# Mutating a nanobody against dihydrouridine synthase yjbN

Our target is the dihydrouridine synthase TIM-barrel protein yjbN, from Gammaproteobacteria.

Target sequence: MKFQNPVKKFKGDLEAKIRESAINAARSRIILSGLKPENLDPEELEIIVREEEDKIRSRIKEKGLFALAAALGLGWWI

Starting nanobody, numbered sequentially along the chain: QWQLVESGGGLVQAGGSLRLSCTASGFAVNKVLMGWYRQTAGNEREWVALIFLTGRIEYADSVKGRFTISRDNAKNTVYLQMNSLKPEDTAVYYCTADDLTNLDDDDGEYWGQGTPVTVSS

In silico complex, binder last:
């Protein structure tokens, strides 16, 4: 199975990296609040993760994809 | 108002060469993903060559070693040098641009009107 479309692969990789970064940011926010992420029910955790994803997407629109993709470790793709 | 204007298509014999040009307006070609797609009769458009913001390049397997994409930022133009052309390369060639902010779309976001290339045997 060969490459289909590198743009699709890049956009999928970017979505995965946004979610990874959002999960890390959500865990950090919870820990700094004095809580443990393992003690939140999955729906509550998902709400926080989606909030962090939205922040990252807004930064992409504001600062440009190149600058943020490099910060997210996608520089080899762009 | 982003615009892309392709040129350089035409009729060429198999084994011949053509250089396609795509001049952009409204944005800088080195700030977006630029690419070439092609469409043969009765088929979907397929990617051919891509040049990313940093200058990283990808080619479809069917054109590797025969086609070269390049970018001239001073002329705001992207080129596709097509060598060793085969009848299978006959298609309408489209220049594309994508600033990669629409993650729901997996094709180029903006398209030129296309330049026909016919390779005769």
């Amino acid at each position: 199975m060969k490459f289909q479309n590198p743009v699709k692969k890049f956009k999928g990789d970017l979505e995965a990296k946004i979610r990874e970064s959002a999960i890390n940011a959500a865990r950090s926010r919870i820990i700094l609040s004095g809580l443990k992420p393992e003690n939140l029910d999955p729906e509550e955790l998902e709400i926080i993760v989606r909030e962090e994803e939205d922040k990252i997407r807004s930064r992409i629109k504001e600062k440009g994809l190149f600058a943020l993709a490099a910060a997210l470790g996608l520089g080899w793709w762009i | 108002q982003w615009q892309l204007v392709e040129s350089g298509g035409g009729l060429v014999q198999a084994g011949g060469s053509l250089r396609l040009s795509c001049t952009a307006s409204g944005f800088a070609v080195n700030k977006v993903l630029m690419g070439w797609y092609r469409q043969t009769a009765g088929n979907e458009r397929e990617w051919v060559a891509l040049i990313f913001l940093t200058g990283r390049i990808e080619y479809a397997d069917s054109v590797k070693g025969r086609f070269t994409i390049s970018r001239d930022n001073a002329k705001n133009t992207v080129y596709l040098q097509m060598n060793s052309l085969k009848p299978e390369d006959t298609a309408v060639y489209y220049c594309t641009a994508d600033d990669l902010t629409n993650l729901d779309d997996d094709d180029g976001e903006y398209w030129g009107q296309g330049t026909p290339v016919t390779v005769s045997s």

Every structure and binding outcome you will see is predicted rather than measured.

## Step 1

We begin in the binder's CDR3, with leucine in place of Asp98, tryptophan in place of Leu103 and tyrosine in place of Asp105. All three original residues contact target Lys11, Asp98 through a salt bridge, and Leu103 also meets target Leu14 and Glu15.

What happens to predicted binding is that it goes down, so the starting design remains our incumbent. No reliable pose emerges to show which mutation is responsible.

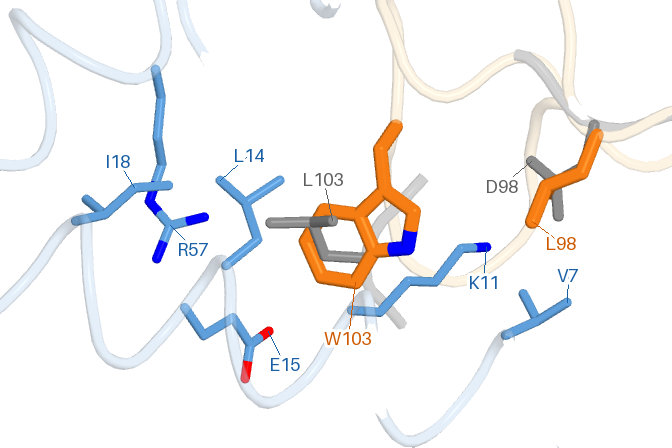
Trp103 and Leu98 are overlaid on the earlier pose near target Lys11 and Leu14, with old side chains gray, new ones orange and target residues blue. Dashes in these pictures mark polar contacts in a single prediction; only those that persist from model to model count as bonds in the text.

## Step 2

Next comes isoleucine in place of Leu33, which rests on target Val7 from CDR1, and asparagine in place of Asp99, which grazes target Leu65.

Predicted affinity is maintained, and we keep the incumbent. Both contacts persist, as you might expect from such similar shapes.

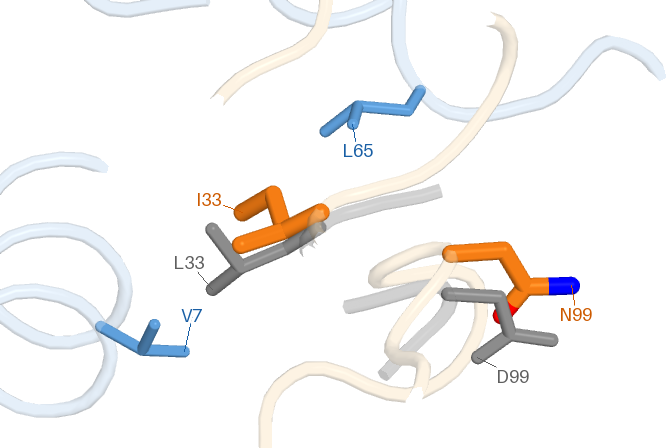
Ile33 and Asn99 appear with target Val7 and Leu65.

## Step 3

Now take asparagine in place of Arg56 in CDR2, and tyrosine in place of Asp106. Arg56 lies against target Trp77 and hydrogen-bonds to its backbone, while Asp106 touches target Lys8.

The prediction is that binding is unchanged, so neither is kept. Tyr106 reaches target Lys8 and Lys11, but Asn56 lets go, and binder Thr54 loses its hydrogen bonds to target Ile78. Gains and losses may cancel.

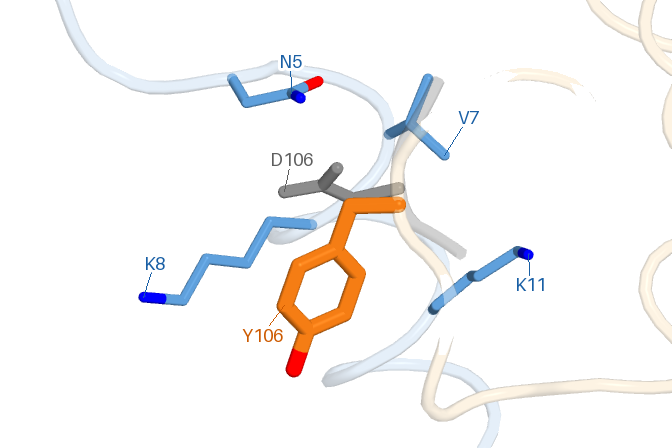
Tyr106 is shown with target Lys8 and Lys11.

## Step 4

We put tryptophan in place of Thr54, isoleucine in place of Arg56 and threonine in place of Asp107. On the target, Thr54 touches Phe66 and hydrogen-bonds to Ile78, Arg56 holds Trp77, and Asp107 brushes Asn5 and Lys11.

If you make these mutations, modelled binding stays put, as does the incumbent. Trp54 spreads over target Phe10, Leu65, Trp77 and Ile78, but the hydrogen bonds to Ile78 disappear, perhaps offsetting the extra packing.

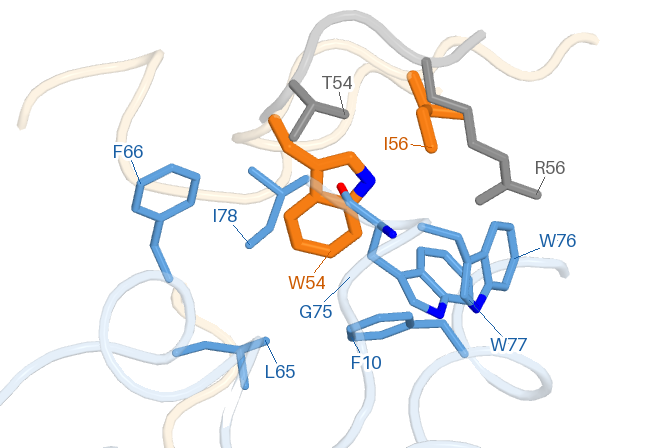
Trp54 and Ile56 appear among target Phe10, Leu65, Trp77 and Ile78.

## Step 5

Consider tyrosine in place of Asp98, the salt-bridge partner of target Lys11, and isoleucine in place of Leu103, which lies along that same target helix.

What happens to computed binding is that it falls, and we discard the pair. Without a trustworthy pose, the contacts cannot tell us why.

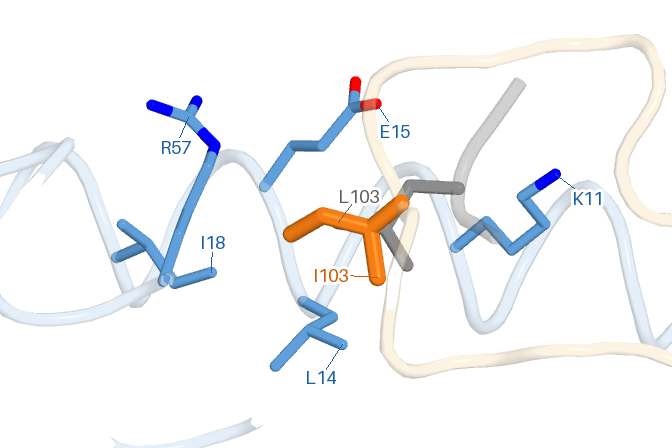
Ile103 is drawn with target Lys11, Leu14 and Glu15.

## Step 6

In CDR2, we try isoleucine in place of Leu53, serine in place of Thr54 and methionine in place of Glu58. Leu53 and Glu58 only skim target Ile78 and Pro6, respectively, while Thr54 engages Phe66 and Ile78.

Predicted affinity matches the incumbent's, so nothing carries forward. Ile53 finds target Phe66, and Met58 finds Pro6 and Trp77. Serine keeps threonine's hydrogen bonds but loses its packing, which may even things out.

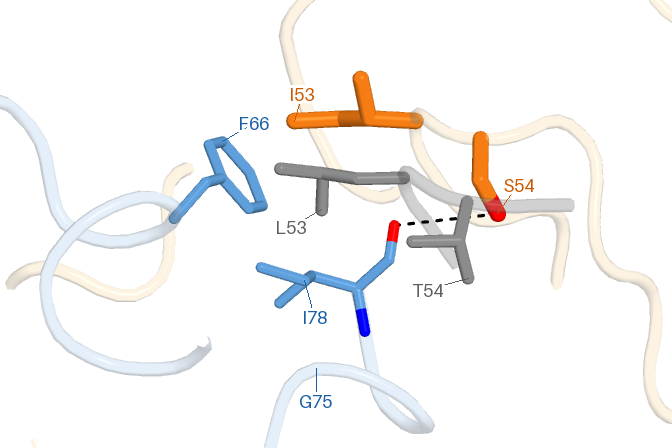
Ser54 and Ile53 appear with target Phe66 and Ile78.

## Step 7

Here we have methionine in place of Phe52, which leans on target Ile78, and tryptophan in place of Arg56, the partner of target Trp77.

The prediction is that this weakens binding, and the incumbent stays. There is no dependable pose. Position 52 may need its ring, or 56 may lack room for tryptophan.

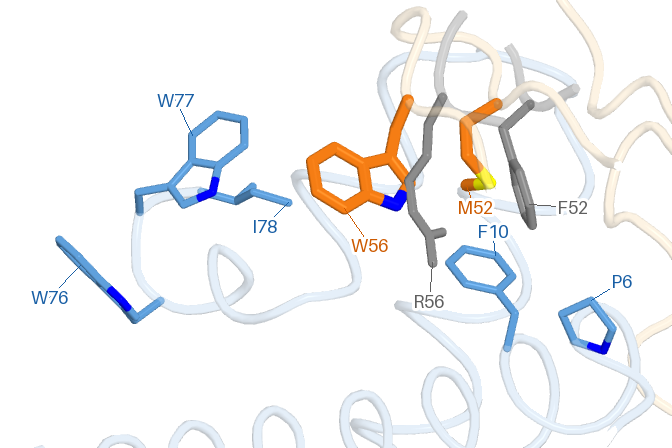
Trp56 and Met52 are shown with target Trp76, Trp77 and Ile78.

## Step 8

Now try valine in place of Leu33, on target Val7, and tyrosine in place of Glu58, which hardly reaches target Pro6.

If you make this pair, predicted binding goes up, and we have a new incumbent. Val33 keeps its contact, Tyr58 settles against target Pro6 and Trp77, and binder Phe52 gains Pro6 and Val7. An aromatic ring plausibly suits this nonpolar patch better than a carboxylate, though either mutation could contribute.

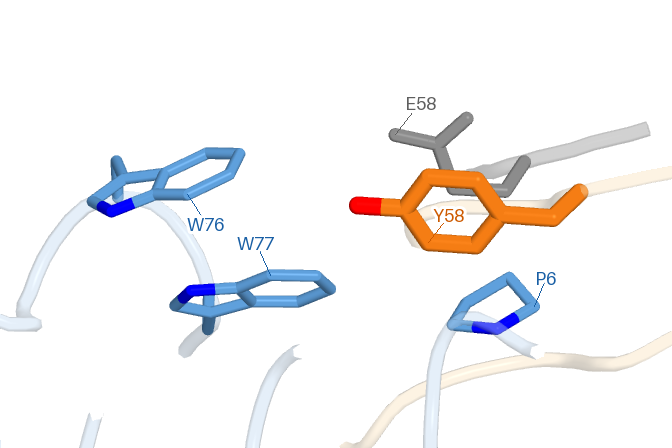
Tyr58 appears with target Pro6, Trp76 and Trp77.

## Step 9

We put glutamate in place of Leu100, which sits against target Phe10 and Leu65, and proline in place of Asp105, now without a steady partner.

What happens to modelled binding is that it drops, so neither is adopted. Glu100 touches target Phe66 and pairs backbone to backbone with Leu65, while Pro105 meets Lys8. In this setting, those contacts may not repay leucine's lost hydrophobic packing.

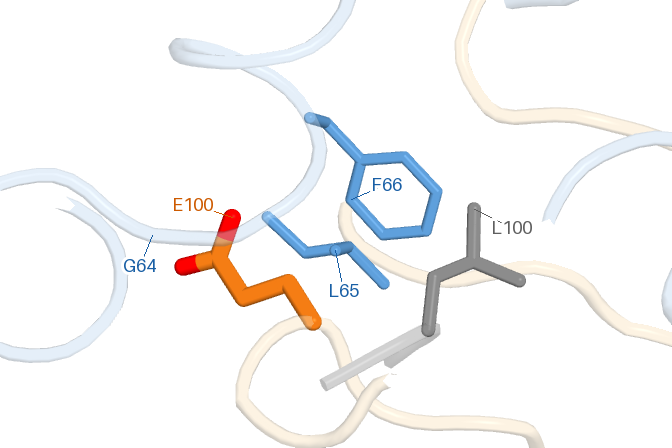
Glu100 is drawn with target Gly64, Leu65 and Phe66, with the old binder overlaid on the new pose.

## Step 10

Take leucine in place of Asp98, glutamate in place of Leu100 and valine in place of Asn102. Asp98 and the Asn102 backbone both hold target Lys11, and Leu100 covers target Phe10 and Leu65.

Predicted affinity increases over the incumbent's, and all three carry forward. Leu98 trades the salt bridge for target Val7 and Phe66. Glu100 meets target Gly64 and Phe66 and bonds to Leu65's backbone, while binder Val33 and Leu53 also reach Phe66.

Notice that Leu98 and Glu100 each appeared in a losing design. Together they may complete a cluster around that phenylalanine, though the accompanying mutations differ too.

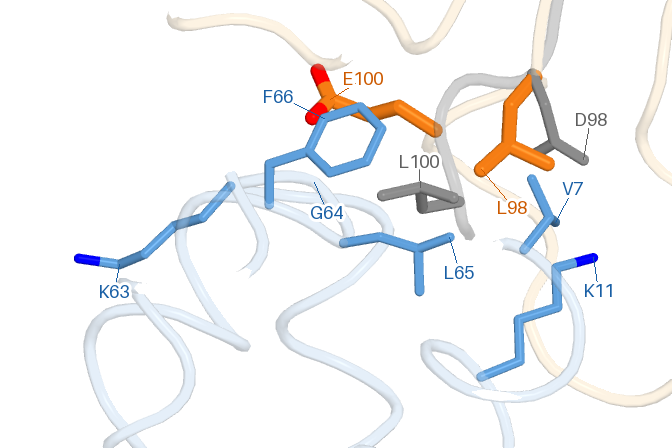
Glu100 and Leu98 appear with target Val7, Leu65 and Phe66, with the old binder overlaid on the new pose.

## Step 11

Next is tryptophan in place of Asp99, which skims target Leu65, and proline in place of Asp104, which has no regular contact.

The prediction is that this weakens binding sharply, and we drop both. No convincing pose remains. Added bulk or proline's restricted backbone might distort CDR3.

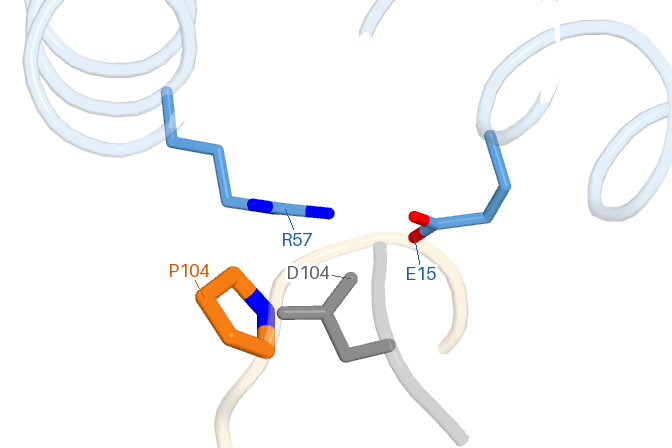
Pro104 is shown with target Glu15 and Arg57.

## Step 12

We try isoleucine in place of Leu50, against target Pro6 and Val7, and proline in place of Asp105, now grazing target Lys11.

If you make these mutations, computed binding goes up, and this becomes the incumbent. Ile50 keeps both partners, and Pro105 rests on target Lys8 and Lys11. Hydrogen bonds also form from binder Arg56 to target Trp76, and from the Val102 backbone to target Lys11. Proline may steady this version of CDR3, although step 9 shows it guarantees nothing.

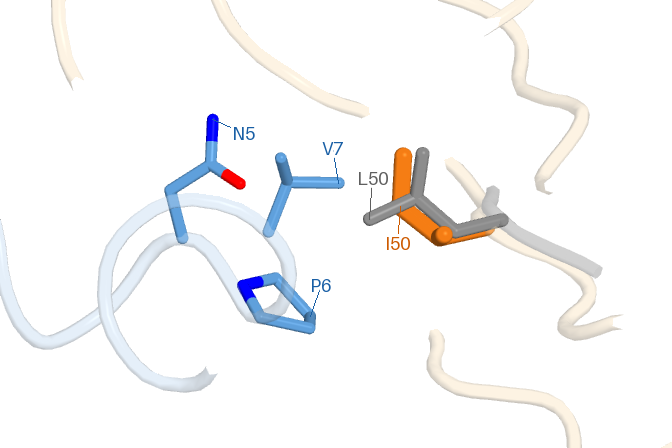
Ile50 appears with target Asn5, Pro6 and Val7.

## Step 13

Consider isoleucine in place of Leu53, now on target Phe66 and Ile78, and methionine in place of Tyr58, on target Pro6 and Trp77.

What happens to predicted binding is that it falls steeply, with no reliable pose, so the incumbent stands. Both residues were tolerated in step 6, but the interface may since have come to depend on tyrosine's ring.

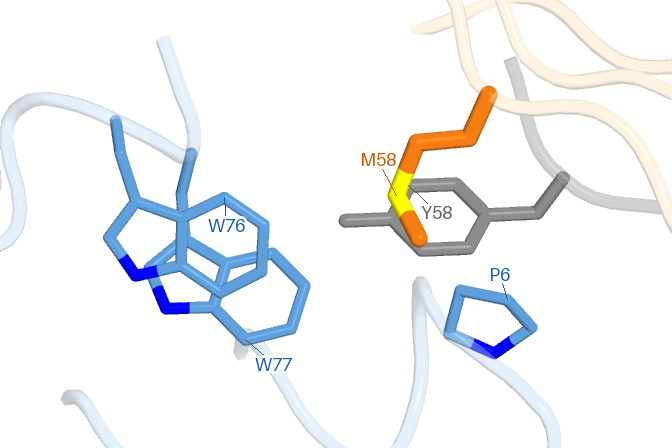
Met58 is drawn with target Pro6, Trp76 and Trp77.

## Step 14

Now comes serine in place of Asn30, which has no steady partner, and tryptophan in place of Phe52, which contacts target Pro6, Phe10, Trp77 and Ile78.

Modelled affinity is maintained, and the incumbent stays. Trp52 adds target Val7 and Phe66 and hydrogen-bonds to Trp77's backbone. However, binder Leu53, Thr54 and Tyr58 each give up contact, so the larger ring may gain at its neighbours' expense.

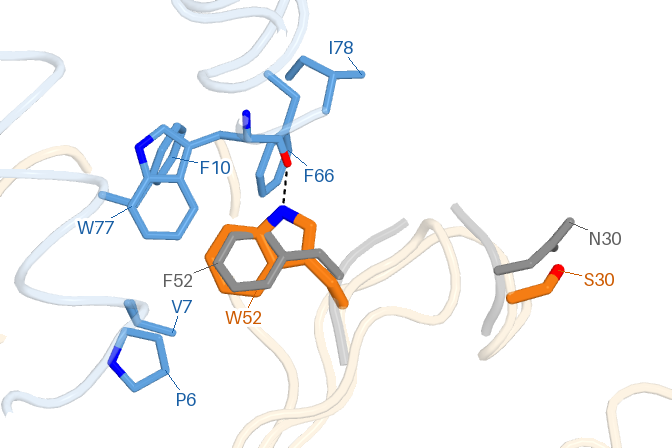
Trp52 and Ser30 are shown with target Pro6, Phe10, Phe66 and Trp77.

## Step 15

We put phenylalanine in place of Val33, glutamate in place of Ile50 and tyrosine in place of Arg56. On the target, Val33 touches Phe66, Ile50 covers Pro6 and Val7, and Arg56 bonds to Trp76's backbone.

The prediction is that binding weakens, so none is kept. Phe33 adds target Val7 and Phe10, and Glu50 hydrogen-bonds to Asn5. But Tyr56 only brushes target Trp77, and binder Phe52 loses Phe10 and Trp77. I suspect crowding, or the cost of a charge in nonpolar surroundings.

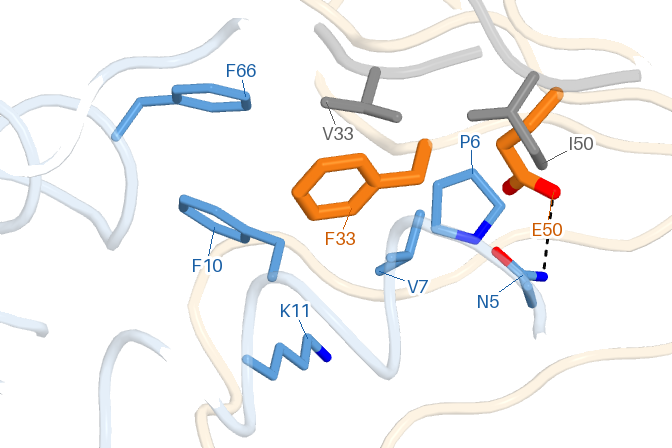
Phe33 and Glu50 appear with target Asn5, Val7, Phe10 and Phe66.

## Step 16

We revisit serine in place of Asn30 and tryptophan in place of Phe52, adding isoleucine in place of Leu53. Asn30 has no steady partner, Phe52 sits among target Pro6, Phe10, Trp77 and Ile78, and Leu53 touches Phe66 and Ile78.

If you make all three, predicted binding goes up, giving a new incumbent. Trp52 repeats its step 14 contacts, Ile53 keeps only target Phe66, and binder Glu100 gains a hydrogen bond to target Leu65, although Thr54 loses its bonds to Ile78. Only Ile53 separates this design from step 14, so it makes the difference here, perhaps by fitting better beside tryptophan.

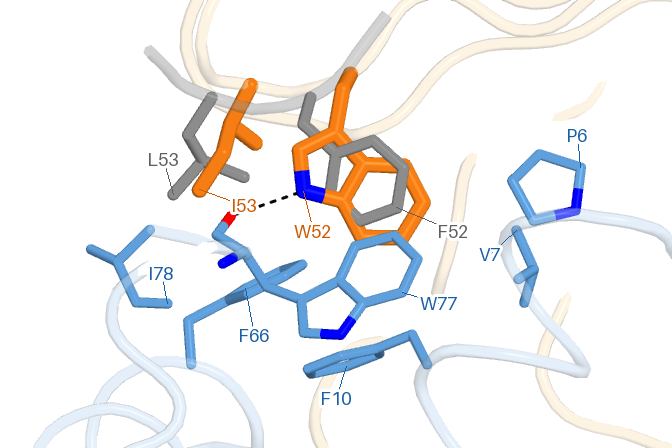
Trp52 and Ile53 are drawn with target Phe10, Phe66, Trp77 and Ile78.

## Step 17

Take isoleucine in place of Val33, leucine in place of Tyr58 and glutamine in place of Val102. Their target partners are Phe66, Pro6 and, through a backbone hydrogen bond, Lys11.

What happens to computed binding is that it plunges, and we keep the incumbent. No credible pose explains it, though as in step 13, removing Tyr58 is a suspect.

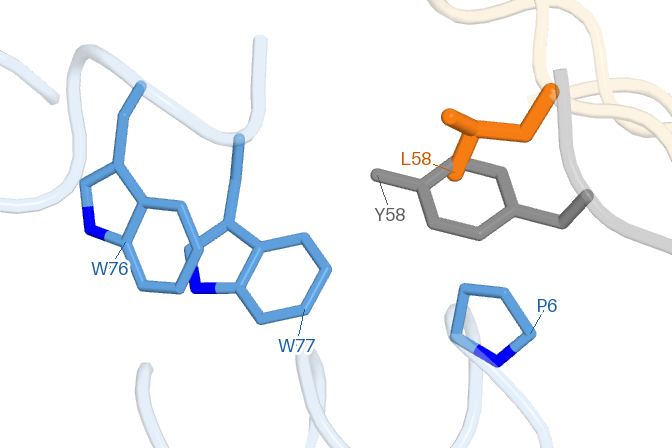
Leu58 appears with target Pro6, Trp76 and Trp77.

## What this target wants

The best design, from step 16, is predicted to bind far better than the start: QWQLVESGGGLVQAGGSLRLSCTASGFAVSKVVMGWYRQTAGNEREWVAIIWITGRIYYADSVKGRFTISRDNAKNTVYLQMNSLKPEDTAVYYCTALDETVLDPDDGEYWGQGTPVTVSS

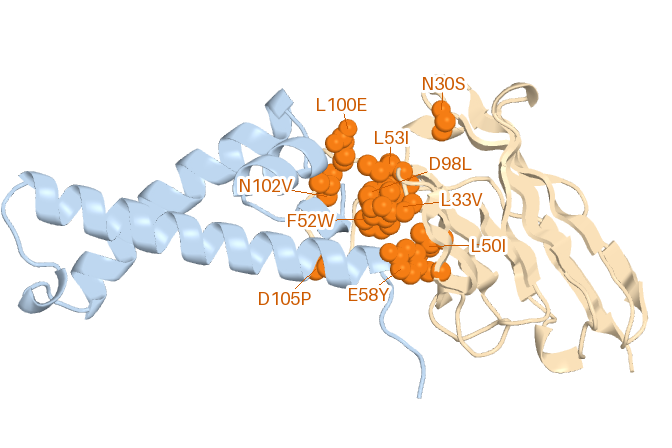
The final complex shows the target in pale blue and the binder in pale orange, with side chains changed from the start as orange spheres.

The predictions favor a hydrophobic face over target Pro6, Val7, Phe10, Phe66 and Trp77. On the binder, that means aromatics at 52 and 58, with aliphatic side chains at 33, 50, 53 and 98. Trp52 pays off when paired with Ile53, and framework Trp47 covers target Phe3 through Pro6.

In CDR3, they favor Glu100, in company with Leu98, hydrogen-bonding to the target backbone at Leu65 and Phe66. Binder Leu103 lies against the target helices, the loop's backbone holds target Lys11, and Asp106 forms a salt bridge with target Lys8.

They disfavor designs that remove the rings at 52 or 58, combine bulk at 33 with charge at 50, or pair Trp99 with Pro104. Those mutations all came in groups, so treat each warning as provisional and judge every side chain together with its neighbours.